# Fitting a nanobody to a Xenorhabdus immunity protein

A largely helical surface that mixes hydrophobic side chains with polar ones poses a double problem: a binder must cover the greasy parts closely while offering hydrogen bonds to any polar groups it shields from water. Here the surface belongs to an immunity protein from Xenorhabdus, and the binder is a 115-residue nanobody.

Target sequence: MSYIKKMIENESIEDTLMYLSLKKSYQTIDLLYVQYRFEAIAEGILLNTYMKLFQERKLIQNGKKVIKGPNWEEPDFIKINKYNID

Starting nanobody: QVQLQESGGGLVQAGGSLRLSCAASGSSIEEYNMTWYRQAPGKQREWVATMYINGKKIYASSVEGRFTLSRDNAKNTVYLQMNSLKPEDTAVYYCNLIQGPRAYWGQGTQVTVSS

Predicted complex (target, then binder):
């Protein structure tokens, strides 16, 4: 079972986006939320949170990639290695 | 720069049909998830349907079975066929795509369903 499913189900959308946006396109993340946490799509929460992270400079665009912004904060689930991500 | 333009809205009796169009320029719609939202007066914007880049189509439960997505890549346009319309479908309908940090929205098209 993928750690991504557990992450999407259990963590805040903000923290999940700060991690996943560095690794996956928004289109891919959106599809994962449809699959594992549909209410975030139906209520517009995923899109609104994504845009807020850029507004707050927690994420920034570098060419076609999304990278850590100056205000990026490491999610607690990464700090404690909750999902044993290597 | 991406621009989106919705059209096809109007006034229709309950039980009727409309087809909305979302024409894009500045990018190919095949490269993005294309999403329809709607917003009724005094309410929050509501997700309606998304066509994913892999061709998957997902609908809100309130419209599933009545609304159908399609696209015409030659015209760079996504369609929302709306059948069996109800007064509750009355809203401004918007299409949207996300390109990196940017959300592109059309200006919206009004759909009004009278009882």
């Amino acid at each position: 079972m993928s750690y991504i499913k557990k992450m999407i189900e259990n963590e805040s959308i903000e923290d999940t986006l700060m991690y996943l946006s560095l690794k996956k396109s928004y289109q891919t993340i959106d599809l994962l939320y449809v699959q594992y946490r549909f209410e975030a799509i139906a209520e517009g929460i995923l899109l609104n949170t994504y845009m807020k992270l850029f507004q707050e400079r927690k994420l920034i665009q570098n060419g076609k990639k999304v990278i850590k912004g100056p205000n990026w904060e490491e999610p607690d689930f990464i700090k404690i290695n909750k999902y044993n991500i290597d | 720069q991406v621009q989106l333009q919705e059209s096809g809205g109007g006034l229709v009796q309950a039980g009727g049909s409309l087809r909305l169009s979302c024409a894009a320029s500045g990018s190919s719609i095949e490269e993005y998830n294309m999403t329809w939202y709607r917003q009724a007066p005094g309410k929050q914007r509501e997700w309606v349907a998304t066509m994913y880049i892999n061709g998957k189509k997902i609908y809100a439960s309130s419209v599933e079975g009545r609304f159908t997505l399609s696209r015409d890549n030659a015209k760079n346009t996504v369609y929302l066929q709306m059948n069996s319309l109800k007064p509750e479908d009355t809203a401004v309908y918007y299409c949207n795509l996300i390109q990196g940090p940017r959300a592109y929205w059309g200006q919206g098209t009004q759909v009004t369903v009278s009882s």

All structures and outcomes here are computed predictions, and none has been checked by experiment. Residues are numbered sequentially along each chain, without an antibody scheme. Every mutation is in the nanobody, and each mutant is compared with its parent, the best design so far.

## Y32S

What follows when Tyr32 in CDR1 becomes serine? Predicted affinity decreases. The tyrosine only grazes the target's Gln27, yet the mutant has no reliable pose. So faint a contact explains little; perhaps the ring supports the loop's shape.

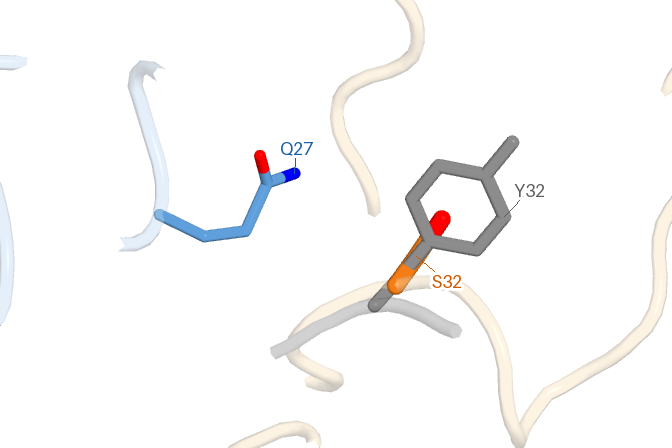
Y32S beside Gln27, with the old side chain gray, the new one orange and the target blue. The close-ups each come from a single predicted structure, whose polar contacts are dashed; a bond that most other predictions lack is treated as absent in the text.

## E30S

How does serine fare in place of Glu30 in CDR1? The modelled interface is essentially unchanged. Neither residue keeps a steady contact with the target, suggesting that this charge matters little. The parent is retained.

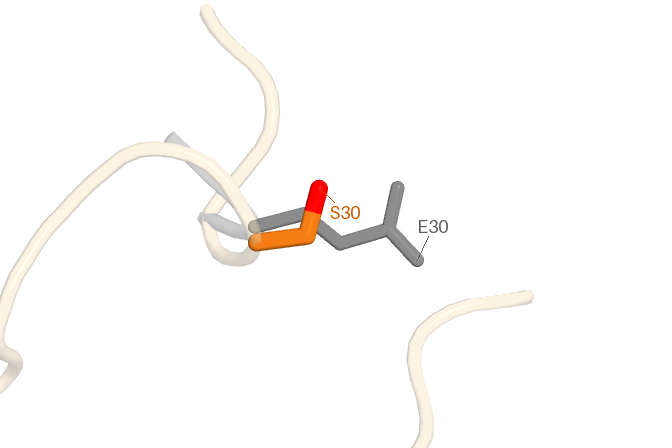
E30S, with no target residue near enough to draw.

## Y52N and I58V

What if CDR2 takes asparagine at 52 and valine at 58? The calculation disfavors the pair. In the parent, Tyr52 hydrogen-bonds to the target's Asp30 and lies against Asp30, Leu31 and Val34, while Ile58 also meets Val34. The mutant cannot be placed confidently, and the two effects cannot be separated here.

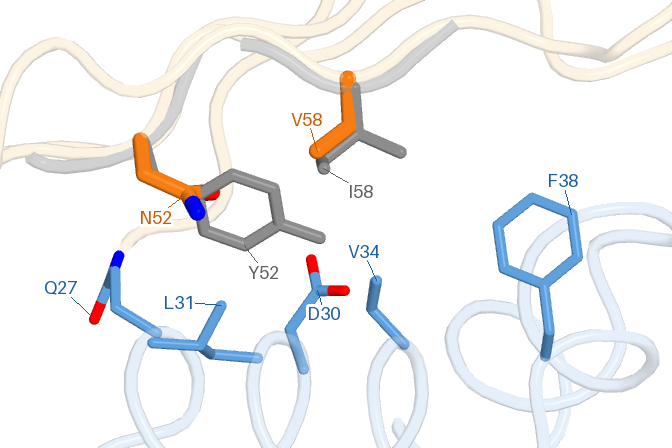
Y52N and I58V laid onto the parent's pose, near target Gln27, Asp30, Leu31, Val34 and Phe38.

## Y52T

What does threonine do in place of Tyr52? The modelled interface deteriorates, and no dependable pose emerges. Threonine keeps a hydroxyl, but is probably too short to reach the target's Asp30 or cover Leu31 and Val34.

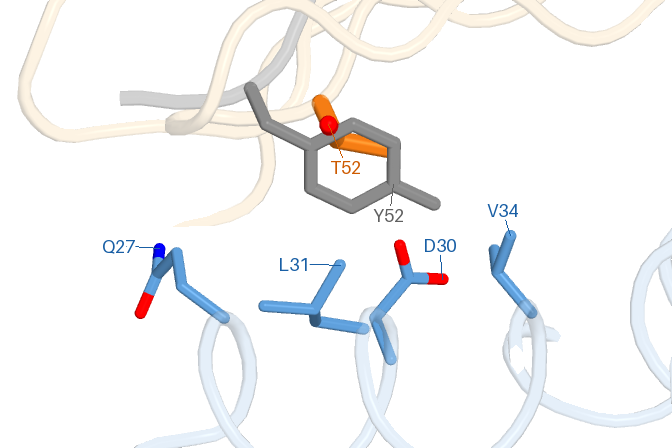
Y52T near target Gln27, Asp30, Leu31 and Val34.

## Y52F and G100Y

How does phenylalanine at 52 combine with tyrosine at 100 in CDR3? Predicted affinity decreases, and the pose becomes uncertain. Phenylalanine lacks the hydroxyl for bonding to the target's Asp30. Gly100, whose backbone hydrogen-bonds to the target's Tyr50, gives way to a bulky ring that may not fit. Either change could be responsible.

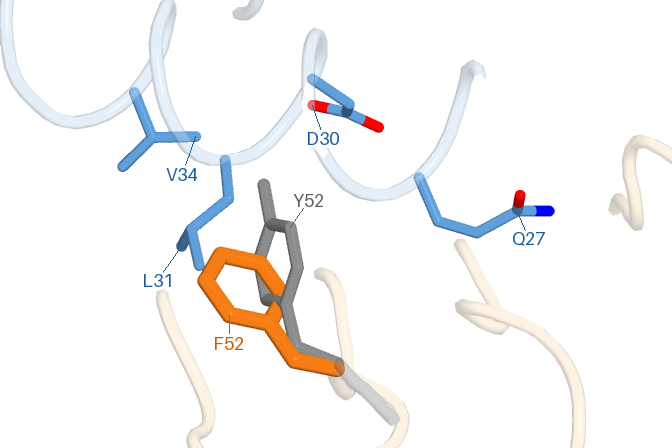
Y52F laid onto the parent's pose, near target Gln27, Asp30, Leu31 and Val34.

## Y52V

How is valine received at position 52? It is disfavored by the calculation, which finds no convincing placement. Valine is hydrophobic, but offers neither a hydrogen bond to the target's Asp30 nor a broad ring for Leu31 and Val34, which may explain the loss.

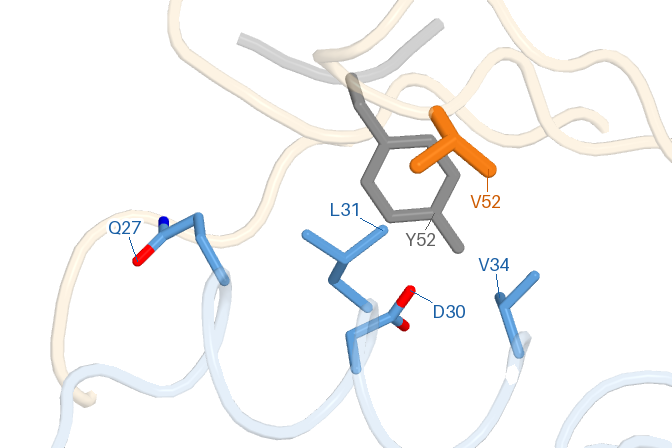
Y52V near target Gln27, Asp30, Leu31 and Val34.

## I98L

What happens when Ile98 in CDR3 becomes its isomer, leucine? The modelled interface deteriorates. Ile98 nestles against the target's Tyr26, Leu47 and Tyr50, with a backbone hydrogen bond to Gln27, whereas the mutant has no trustworthy pose. Size and hydrophobicity hardly change, so the position of the branch probably matters.

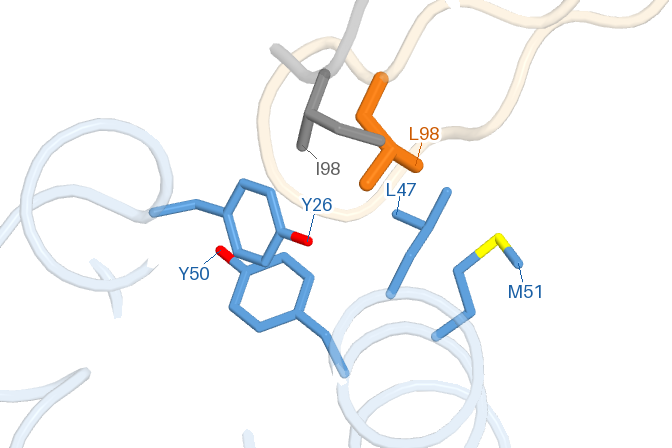
I98L among target Tyr26, Leu47, Tyr50 and Met51.

## Y32G

What comes of replacing Tyr32 with glycine? Predicted affinity falls. The parent's ring merely brushes the target's Gln27, but the pose is again uncertain without it. Together with the serine mutant, this suggests a structural role in CDR1.

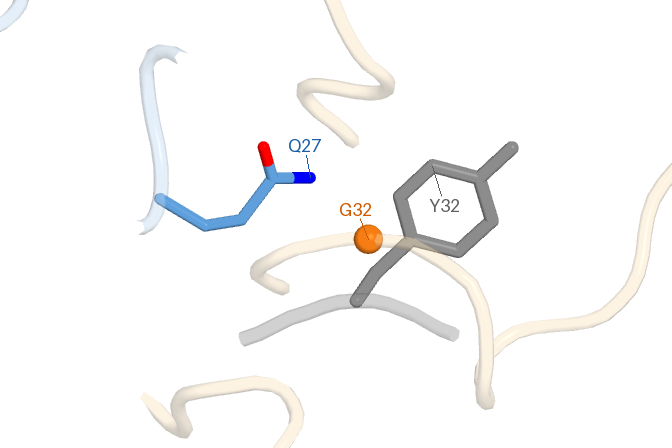
Y32G beside target Gln27.

## N33V

How does valine compare with Asn33 in CDR1? The calculation disfavors it. Asparagine rests against the target's Gln27 and hydrogen-bonds to its backbone. A valine side chain cannot make that bond, a plausible reason why the mutant finds no settled pose.

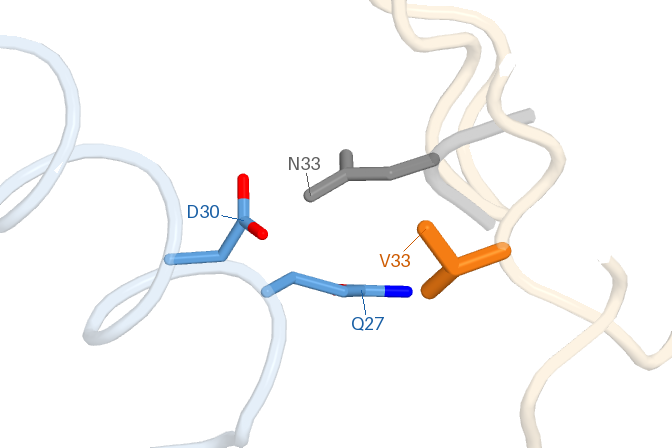
N33V near target Gln27 and Asp30.

## Q99L and G100P

What if CDR3 takes leucine at 99 and proline at 100? Predicted affinity increases greatly, and this mutant becomes the parent. Position 99 has no steady target contact before or after. Position 100 trades its backbone hydrogen bond to the target's Tyr50 for packing against Tyr50, Phe54 and Val66. The nanobody's Asn33 also gains a hydrogen bond to target Asp30 and, through its own backbone, another to Gln27.

Proline may stiffen the loop while presenting a compact ring to a hydrophobic patch, although this mutant cannot divide the credit between the mutations.

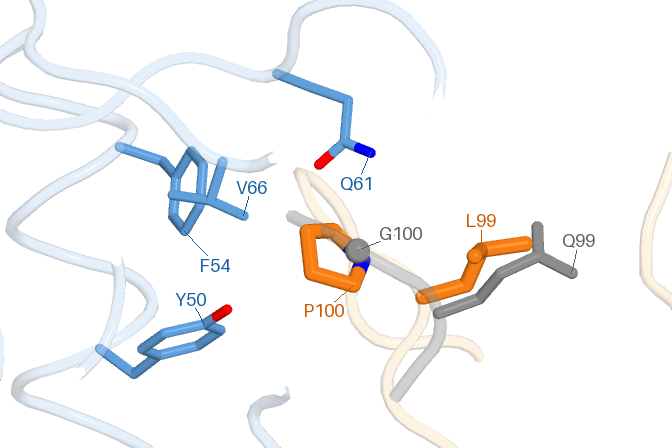
Q99L and G100P with target Tyr50, Phe54, Gln61 and Val66.

## I98V

What does trimming Ile98 to valine do? The modelled interface improves greatly, and the mutation is carried forward. Val98 keeps the packing against the target's Tyr26 and Tyr50 and the backbone bond to Gln27, but no longer reaches Leu47. A lost contact does not itself explain a gain. Valine branches at the beta carbon, like isoleucine, and may preserve that shape with less crowding.

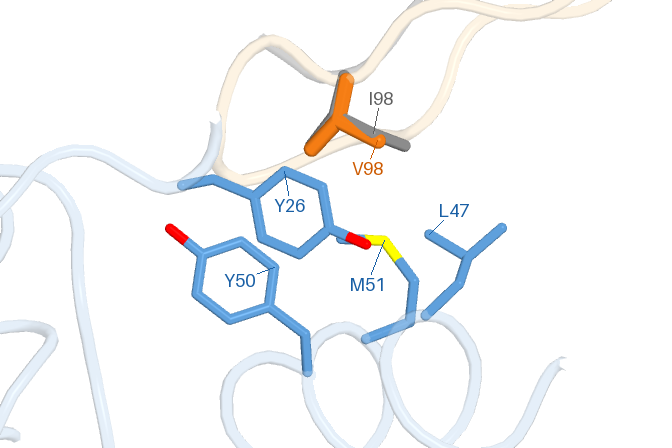
I98V among target Tyr26, Leu47, Tyr50 and Met51.

## A103F

How does phenylalanine fare in place of Ala103 in CDR3? Predicted affinity decreases sharply. Alanine's methyl group sits against the target's Met51, while the mutant cannot be positioned reliably. There is probably too little room for a ring.

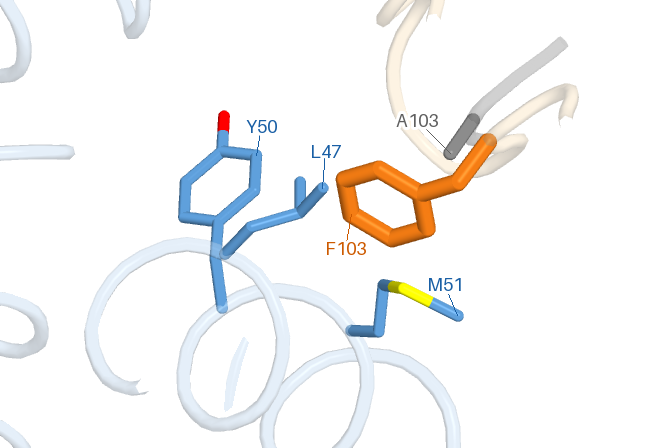
A103F near target Leu47, Tyr50 and Met51.

## Y59F and A103P

What results from phenylalanine at 59 in CDR2 together with proline at 103? The calculation strongly disfavors the pair. Either ring at 59 just skims the target's Phe38. Pro103 keeps contact with target Met51 and adds Leu47, and the nanobody's Pro100 gains a backbone hydrogen bond to target Gln61. These contacts do not explain the loss. Proline might strain CDR3, or the Tyr59 hydroxyl might matter within the nanobody.

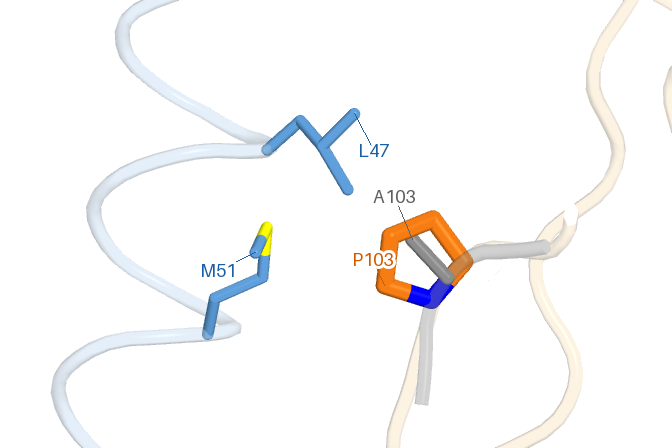
A103P beside target Leu47 and Met51.

## V98L

How does leucine compare with the current parent's Val98? The modelled interface deteriorates severely. Valine's contacts with the target's Tyr26, Tyr50 and Gln27 give way to an uncertain pose. Leucine is disfavored in both backgrounds, supporting a preference for beta branching.

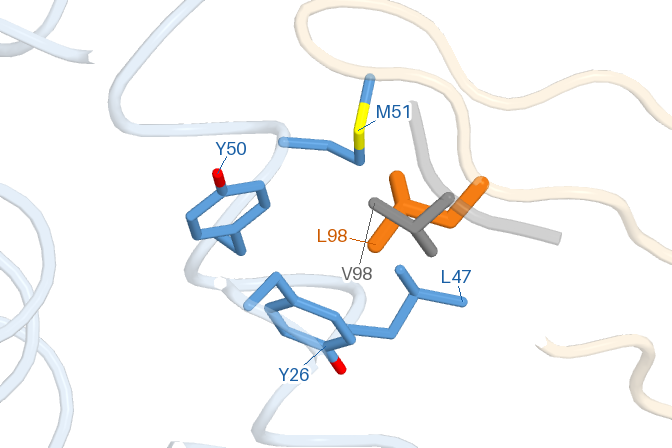
V98L among target Tyr26, Leu47, Tyr50 and Met51.

## P100M

What happens when Pro100 becomes methionine? Predicted affinity drops steeply. In this parent, proline meets the target's Tyr50, Phe54, Gln61 and Val66. Methionine keeps them all and also reaches Lys64 and Lys65, so lost contacts are no explanation. Proline's restraint on the backbone may be worth more than a flexible side chain's reach.

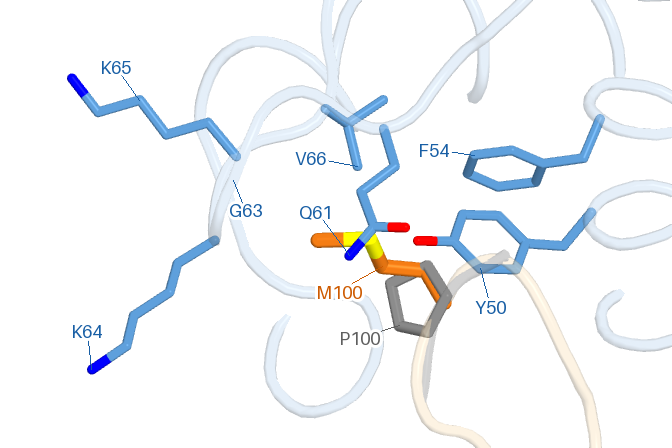
P100M near target Tyr50, Phe54, Gln61, Lys64, Lys65 and Val66.

## I58V

What does valine at 58 in CDR2 do on its own? It is favored by the calculation and is kept. Ile58 touches the target's Val34 and Phe38 in this parent, whereas valine touches only Val34, perhaps easing a tight fit. This points to Y52N as the likelier liability in the earlier pair, although the parent has since changed.

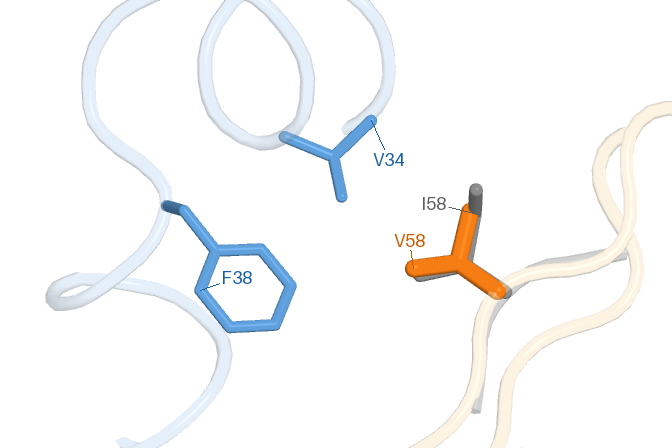
I58V beside target Val34 and Phe38.

## The final design and what this target wants

The best design carries I58V, I98V, Q99L and G100P. Its modelled interface is confident and far better than the starting one.

Final nanobody: QVQLQESGGGLVQAGGSLRLSCAASGSSIEEYNMTWYRQAPGKQREWVATMYINGKKVYASSVEGRFTLSRDNAKNTVYLQMNSLKPEDTAVYYCNLVLPPRAYWGQGTQVTVSS

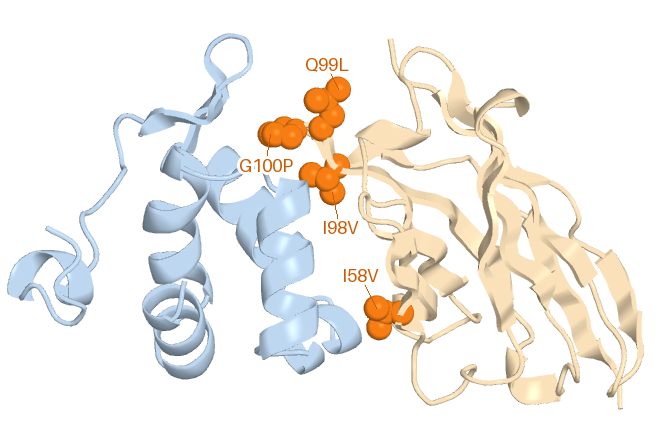
The final complex, with the target pale blue, the nanobody pale orange and side chains that differ from the start as orange spheres.

The predictions favor hydrogen-bonding partners for the target's Gln27 and Asp30: asparagine at binder position 33 and tyrosine at 52, whose ring also covers target Leu31 and Val34. They favor keeping the binder's Tyr32, which ends up against Gln27. On the hydrophobic patches they prefer compact residues: Val98 against target Tyr26 and Tyr50, Val58 against target Val34, and Pro100 (introduced with Leu99) against target Tyr50, Phe54 and Val66.

Untested positions complete the modelled interface. The binder's Trp47 covers target Phe38, Ile41 and Ala42, its Tyr37 and Trp105 meet Leu47, its Pro101 meets Phe54 and Gln61, and its Ile53 and Asn54 touch Gln27 and Leu31, respectively.

The predictions argue against small residues at 32 and 52, valine at 33, leucine at 98, methionine at 100 and a bulky ring, or possibly proline, at 103. On this surface they appear to reward a well-fitting shape more than additional contacts.